# Shaping a nanobody to the surface of a MaoC family dehydratase

The surface this nanobody covers is made largely of helices, bordered by a loop and parts of some strands. It mixes nonpolar side chains with charged and polar ones. The target is a MaoC family dehydratase from Skermania sp. ID1734, and the sequence here may be one domain of the protein.

Target sequence: MIGSHHRYSDYYEVGREKIREYARAVQDAHPAHHREPLVAPLTFTSSFGMLAVVEFFVAQRIKVDFERILHTEQRFVYHRPLQVGDRLYCDVYFDAYREVGPSATIVVRAEITDVAGEPVQTITASLVKATGSR

Starting nanobody (VHH): DVQLVESGGGVVQPGGSLRLSCVASGYTSSPFYMGWYRQAPGKEREKVAHIYLKKYIEYADSAKGRFTISRDESKNTVYLQMNSLRPEDTAAYYCRAAWLPDFIFYWGQGTLVTVSS

Computed backbone of the complex, before any changes:
Amino acid sequence: MIGSHHRYSDYYEVGREKIREYARAVQDAHPAHHREPLVAPLTFTSSFGMLAVVEFFVAQRIKVDFERILHTEQRFVYHRPLQVGDRLYCDVYFDAYREVGPSATIVVRAEITDVAGEPVQTITASLVKATGSR
Amino acid sequence: DVQLVESGGGVVQPGGSLRLSCVASGYTSSPFYMGWYRQAPGKEREKVAHIYLKKYIEYADSAKGRFTISRDESKNTVYLQMNSLRPEDTAAYYCRAAWLPDFIFYWGQGTLVTVSS
């Protein structure tokens, strides 16, 4: 559990249309996200990182009720900017588990690297769930 | 705004079949989770079937062998093929879907299924 690791089974390619779609969805009108050369918004990789986290829970047979989980906090460490055409890989680590009363906090870390294995981003996410305390 | 629109409900005799559809709109990305729930009069809403990560399918015991969930990724649509319907399958059927990164789940308004002789 704590210290467990999972390499996401696929990669994510950073595409022009996805940058534009994401910028519209988060209402970020900054020209860098809509005009060439395109630059991804700072939180662009959140969905990829969390997809890898979901696969981690399934691959490790960790029972998590995704319908009752809250994504309460994210922290990003940016090692370099994203570029159109980047192929991103993700390794997920289970960093912490803490129970307080009826709630538990799960801390997971997504290490995002490029095709050369060089760091691109680190995303640390806090997820809160009910403990099922009966 | 996210909308989940169900269709395909109706009245059918026992042993019959229905195919439910749910179209998700509002996001340009695909939902990571889509599923079907139902609520019979006087009962709690219960899961019938779901699919997540495009490949992990689970069925309630009451649905196994009779119902099939599938999805069309190009249309953000999920289907529930219901065969060998029984009176106890009578319920309002609700679509549910969720997107990442925030694990936000949405409900459709429901479609009625009545199985009666």

Residues are numbered sequentially along each chain, not by an antibody scheme. All structures and binding effects here are computed predictions, and none rests on an experimental measurement.

In the starting model, the binder's three CDR loops all reach the target. CDR1 touches target E21, CDR2 lies along the helix bearing L51, V54, E55 and V58, and CDR3 spreads from that helix to F66, E67, I69 and H71. Binder framework residues Y37 and K47 join R96 of CDR3 around target E67.

A script chooses the substitutions. Each candidate is built from, and compared with, the best design so far, called the working design.

## L100M and F103L in CDR3

The candidate carrying L100M and F103L is a far poorer predicted binder than the start. Originally, binder L100 rests against target M50, L51 and V54 while its backbone hydrogen-bonds to S47. Binder F103 touches M50, V54, F66 and I69.

The variant cannot be placed reliably on the target, so there are no new contacts to read. Methionine is more flexible than leucine, and leucine is smaller than phenylalanine, which suggests that this patch needs a particular shape as well as nonpolar character. Neither substitution can be blamed alone, and both are dropped.

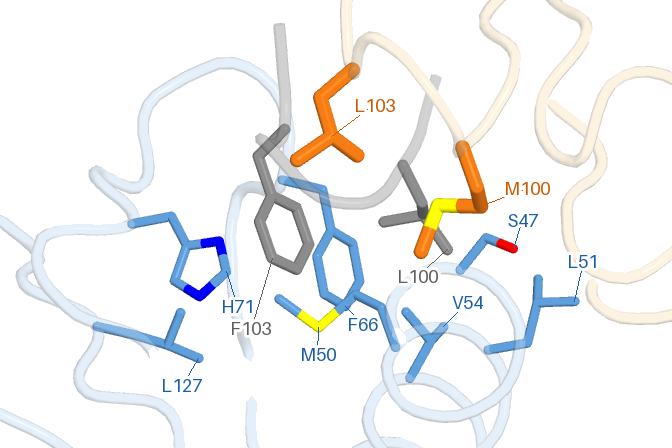
L100M and F103L near target S47, M50, V54 and F66, with old side chains in gray, new ones in orange and target residues in blue. In every panel, a dashed line is a polar contact in that particular model; a bond that most other predictions lack is treated as absent in the text.

## Y56N in CDR2

Y56N is predicted to boost binding. The binder's tyrosine touches target V58, and the smaller, polar asparagine keeps that contact. Nearby, binder Y52 gains a contact with target F66.

A large ring is evidently unnecessary for reaching V58. Removing it may give its neighbor room to settle against the target, though that is an inference. Y56N enters the working design.

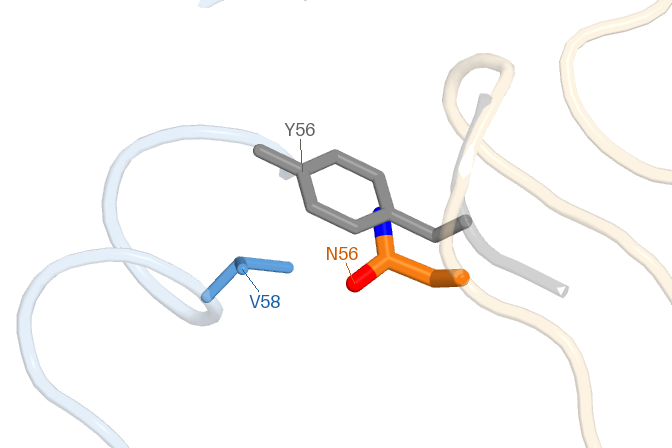
Y56N beside target V58.

## S29W in CDR1

With S29W, predicted binding stays about level. The binder's serine makes no consistent contact, whereas tryptophan reaches target Y22 and S47. Its broad ring suits an aromatic neighbor such as Y22, yet the added contact brings no clear advantage in this candidate. The working design keeps serine.

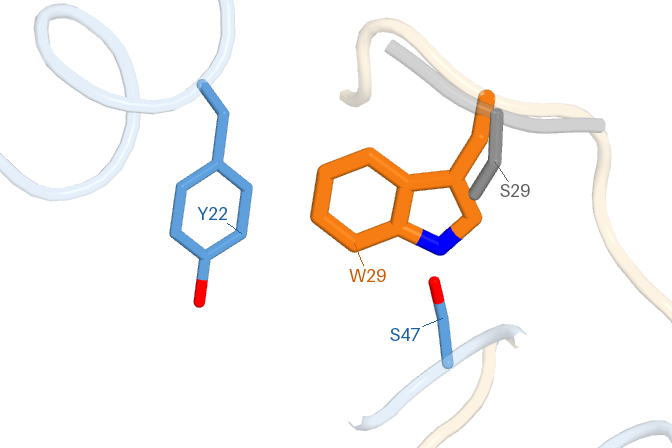
S29W with target Y22 and S47.

## T28V in CDR1

The calculation is essentially indifferent to T28V. Binder T28 touches target E21 and hydrogen-bonds through its backbone to K18. Valine keeps both interactions and also meets Y22.

Valine has nearly the shape of threonine, with a methyl in place of the hydroxyl, and a backbone bond does not need that hydroxyl. The substitution is tolerated but not adopted.

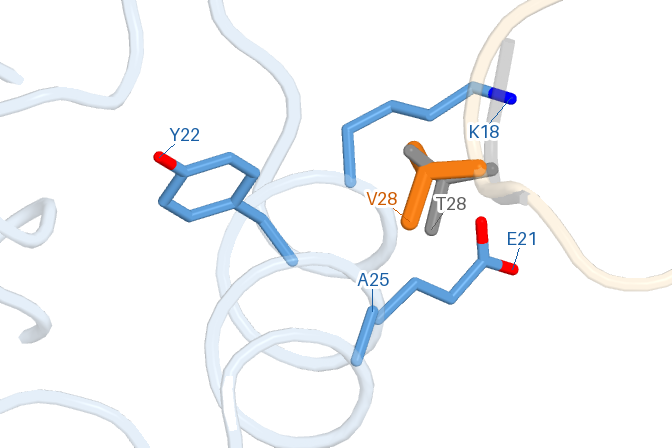
T28V among target K18, E21, Y22 and A25.

## Y52W in CDR2

Y52W makes a poorer predicted binder. Binder Y52 lies against target V58 and F66, and tryptophan extends that reach to V54. At the same time, binder F32 loses its own contact with V54.

The larger ring may simply displace a neighbor that already fits, a reminder to look beyond the substituted residue when judging contacts. Tyrosine stays.

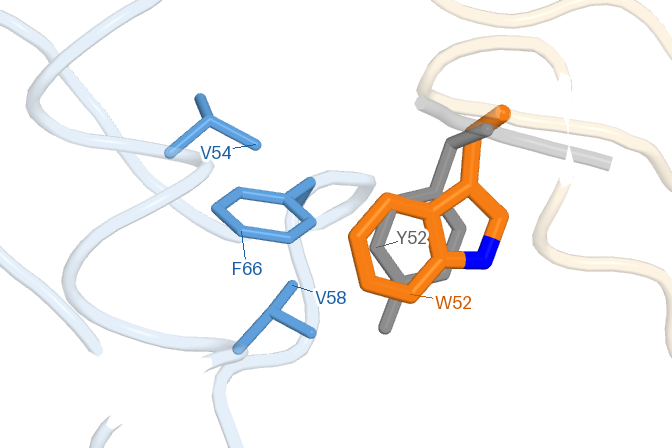
Y52W next to target V54, V58 and F66.

## L53P in CDR2

The calculation strongly disfavors L53P. Binder L53 sits along the target helix, touching L51, V54 and E55, while the proline variant yields no trustworthy bound arrangement.

Proline has less reach than leucine, lacks a backbone NH and restricts how the chain can bend. Lost nonpolar contact, a distorted CDR2 or both could account for the result. Leucine is retained.

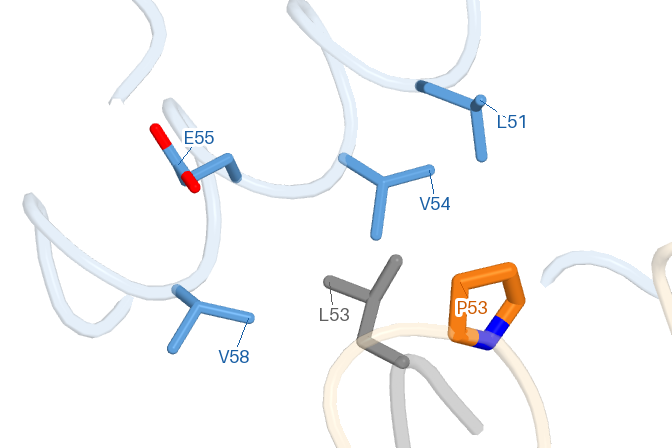
L53P by target L51, V54, E55 and V58.

## D102G and F105W in CDR3

Together, D102G and F105W are predicted to diminish binding. Binder D102 hydrogen-bonds to target H71, which glycine only grazes. At binder position 105, tryptophan keeps phenylalanine's contacts with target F66 and E67 and adds a hydrogen bond to the F66 backbone. Binder L53 also picks up target V58.

Losing the aspartate's bond, or loosening the loop with glycine, may outweigh these gains. The bulkier tryptophan could also carry a cost, and the pair does not separate these possibilities. Neither substitution is kept.

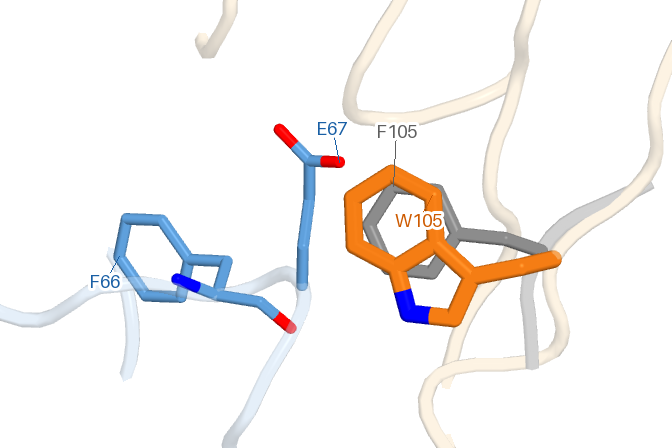
F105W against target F66 and E67.

## T28R in CDR1

T28R is neither a better nor a poorer predicted binder to any clear degree. Arginine still touches target E21, but the backbone bond to K18 disappears, as does the bond from binder D102 to target H71.

A positive side chain near glutamate might be expected to form a salt bridge, but none appears, and nearby target K18 is itself positive. The contacts do not explain why the lost bonds cost so little. The working design is unchanged.

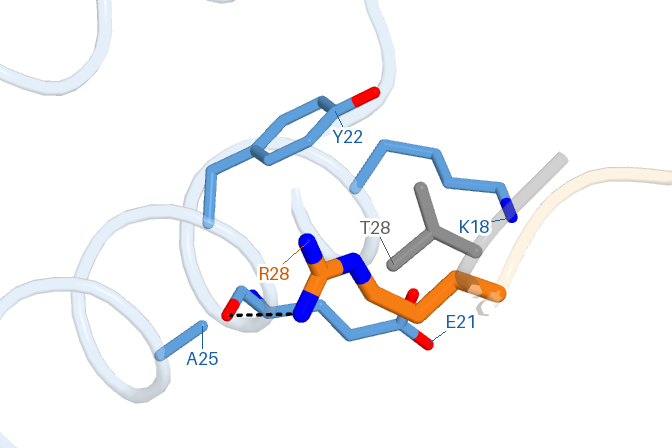
T28R near target K18, E21, Y22 and A25.

## P101T in CDR3

P101T is predicted to diminish binding sharply. Binder P101 nestles against target S46 and M50, with its backbone hydrogen-bonded to H71. With threonine, the model finds no dependable way to seat the binder.

Proline's compact ring probably both fits this spot and holds CDR3 in a shape that presents its neighbors to the target. Threonine is similar in size but cannot constrain the backbone in the same way. Proline remains.

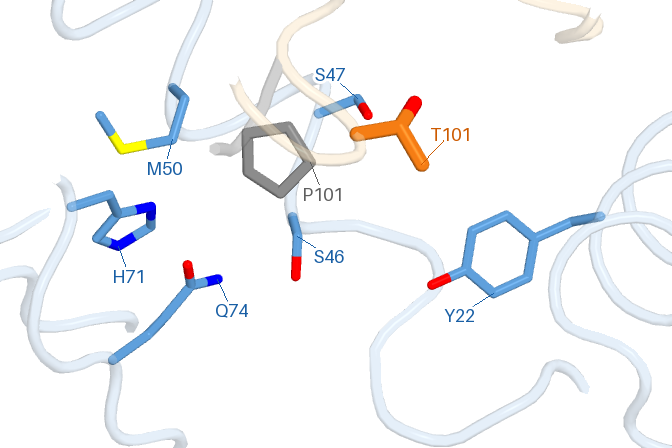
P101T, with the variant laid onto the earlier design's pose, near target S46, S47, M50 and H71.

## A98G in CDR3

A98G is favored by the calculation. Neither alanine nor glycine at this binder position makes a lasting contact with the target, although binder Y33 now touches target E67.

The benefit is therefore probably indirect. Removing a methyl group frees space and permits more backbone angles, which may help the loops settle, but the contacts do not establish a mechanism. The working design now carries Y56N and A98G.

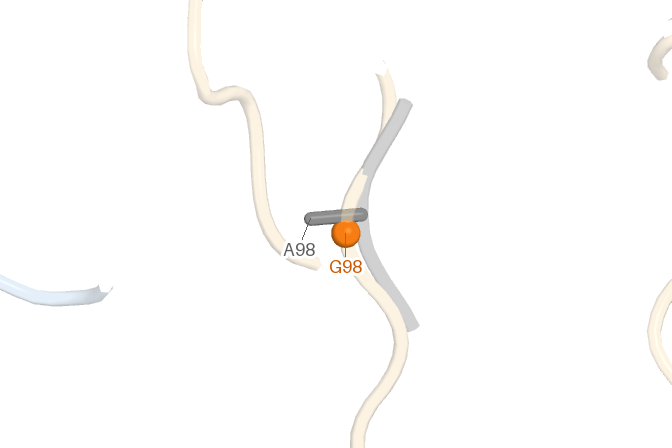
A98G, with no target residue close enough to be drawn.

## F103Y in CDR3

F103Y gives a much poorer predicted binder. In the working design, binder F103 is surrounded by target M50, V54, F66, I69 and L127. Tyrosine keeps most of these neighbors but loses M50 and meets H71.

The added hydroxyl needs room and a hydrogen-bonding partner, and no such bond appears in this largely nonpolar setting. The site seems closely matched to phenylalanine, a reading also compatible with the earlier pair containing F103L. F103 stays.

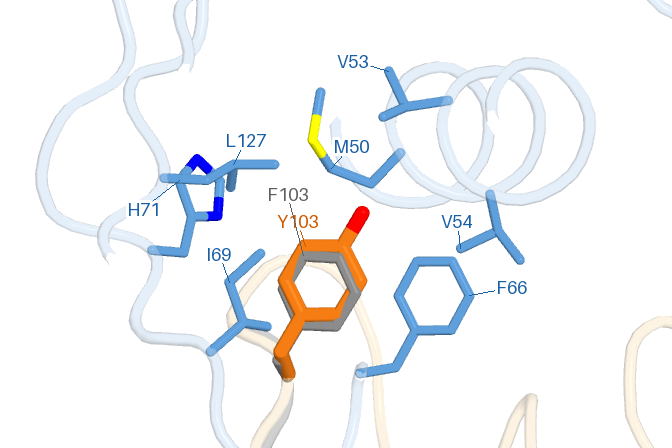
F103Y amid target M50, V54, F66, I69, H71 and L127.

## T28V on the G98 background

Here T28V leaves predicted binding about where it was. Binder T28 now touches only target E21, and valine makes just glancing contact with K18 and E21. Neither side chain seems closely engaged, which may be why the exchange matters little. It is not carried forward.

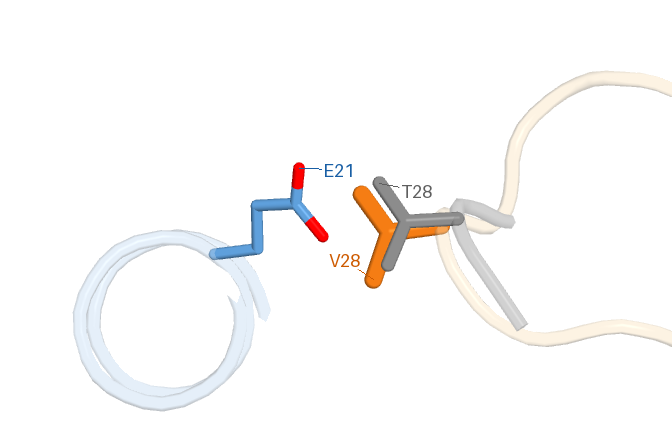
T28V beside target E21.

## S29W on the G98 background

This S29W candidate is a better predicted binder. Where serine has no regular partner, the binder's tryptophan now contacts target Y12, K18, Y22, F44 and S47, and hydrogen-bonds to S47. Binder T28 gains contact with K18, while binder Y33 loses its contact with E67.

Tryptophan suits such a site, offering a wide face to aromatic neighbors and a ring NH for hydrogen bonding. The only sequence difference from the earlier S29W candidate is A98G, so the glycine may allow the ring to seat more fully. S29W joins the working design.

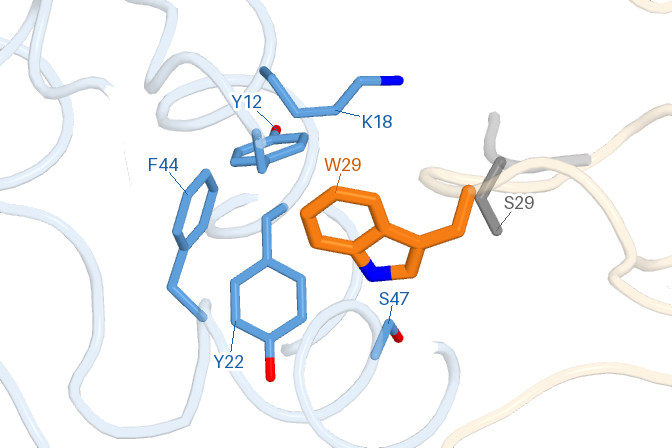
S29W among target Y12, K18, Y22, F44 and S47.

## P101F in CDR3

P101F is heavily disfavored by the calculation. Binder position 101 gives up target S46 and M50 and its backbone bond to H71, and the phenylalanine lies instead against Y22, A25 and V26. Binder Y33 and Y37 gain contact with E67, but binder T28, W29 and L53 lose target K18, S47 and L51, respectively.

Such scattered changes suggest that the binder shifts. With both a small polar residue and a large aromatic one faring badly, proline's particular geometry looks important, and it is kept.

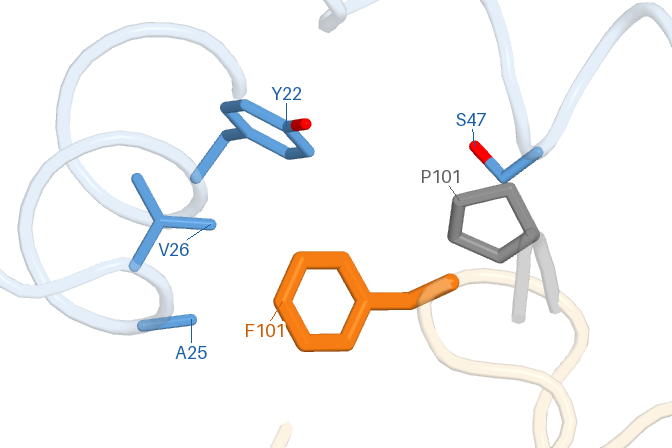
P101F, with the old binder laid onto the new pose, near target Y22, A25, V26 and S47.

## D102Q and F105K in CDR3

Combining D102Q with F105K is predicted to diminish binding greatly. The binder's glutamine touches target H71 without aspartate's hydrogen bond. Its lysine bonds to the backbone of target F66 and touches E67, but forms no salt bridge and loses the close fit that phenylalanine had with F66. In CDR1, binder T28 and W29 both lose hold of target K18.

Both pairs tried at these positions exchange the H71 bond for one to the F66 backbone, and both fare worse, though no individual cause is isolated. D102 and F105 remain.

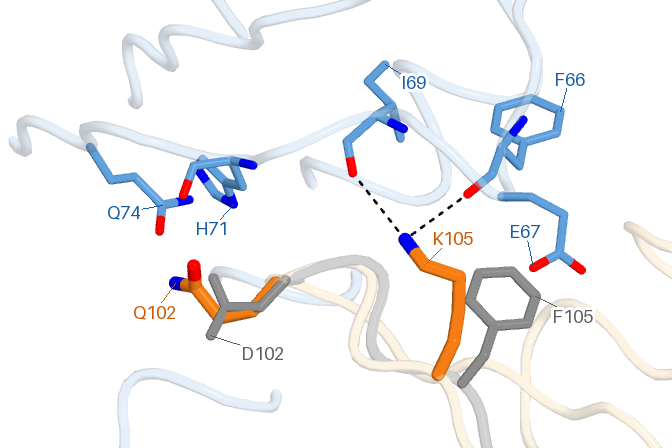
D102Q and F105K near target F66, E67, I69, H71 and Q74.

## Y27S and T28V in CDR1

The calculation favors Y27S together with T28V. Binder position 27 only brushes target E21, whether it is tyrosine or serine. Valine preserves threonine's backbone bond to K18 and its contacts with K18, E21 and Y22. Binder Y33 regains target E67.

These nearly unchanged contacts do little to explain the gain. T28V alone was neutral on earlier backgrounds, but it has not been tested alone beside W29, so the credit belongs to the pair. Both substitutions are carried forward.

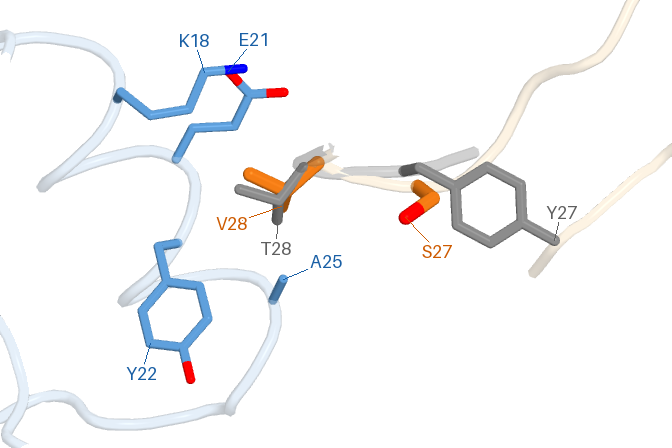
Y27S and T28V by target K18, E21, Y22 and A25.

## The final design

The best design overall carries Y27S, T28V, S29W, Y56N and A98G. It is a far better predicted binder than the start, and its interface is modelled with confidence.

Final nanobody: DVQLVESGGGVVQPGGSLRLSCVASGSVWSPFYMGWYRQAPGKEREKVAHIYLKKNIEYADSAKGRFTISRDESKNTVYLQMNSLRPEDTAAYYCRAGWLPDFIFYWGQGTLVTVSS

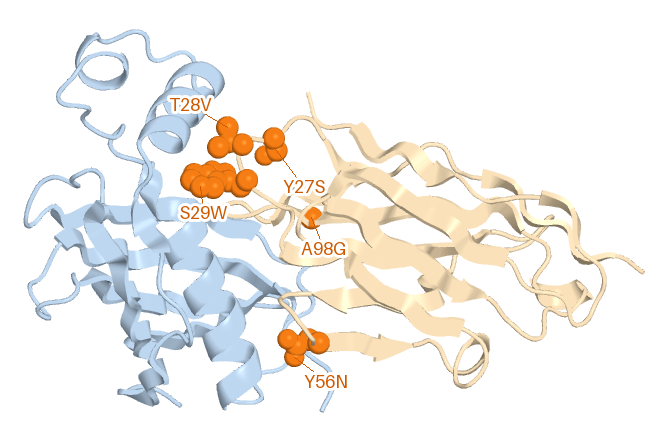
The whole final complex, with the target in pale blue, the binder in pale orange and side chains that differ from the start as orange spheres.

## What this target wants from a binder

The predictions favor closely fitted nonpolar side chains over target M50, L51, V54, F66 and I69. Binder L53, L100 and F103 supply much of this, flanked by aromatic F32, Y52 and F105, with proline at 101 beside target S46 and M50. The aromatic patch of target Y12, Y22 and F44 favors tryptophan at binder position 29, at least when glycine occupies 98.

Polar partners complete the modelled interface. Target E67 takes salt bridges from binder K47 and R96 and hydrogen bonds from Y33 and Y37, although these binder positions were never varied. Target H71 bonds to binder D102 and the P101 backbone. At the margins, asparagine is favored over tyrosine at binder position 56, as is serine at 27 paired with valine at 28.

The calculations argue against replacing P101, putting proline at 53, adding a hydroxyl at 103 or enlarging Y52. They also disfavor the paired changes tried at 100 and 103 and at 102 and 105. Overall, they favor preserving the nonpolar center and seeking gains around its edges.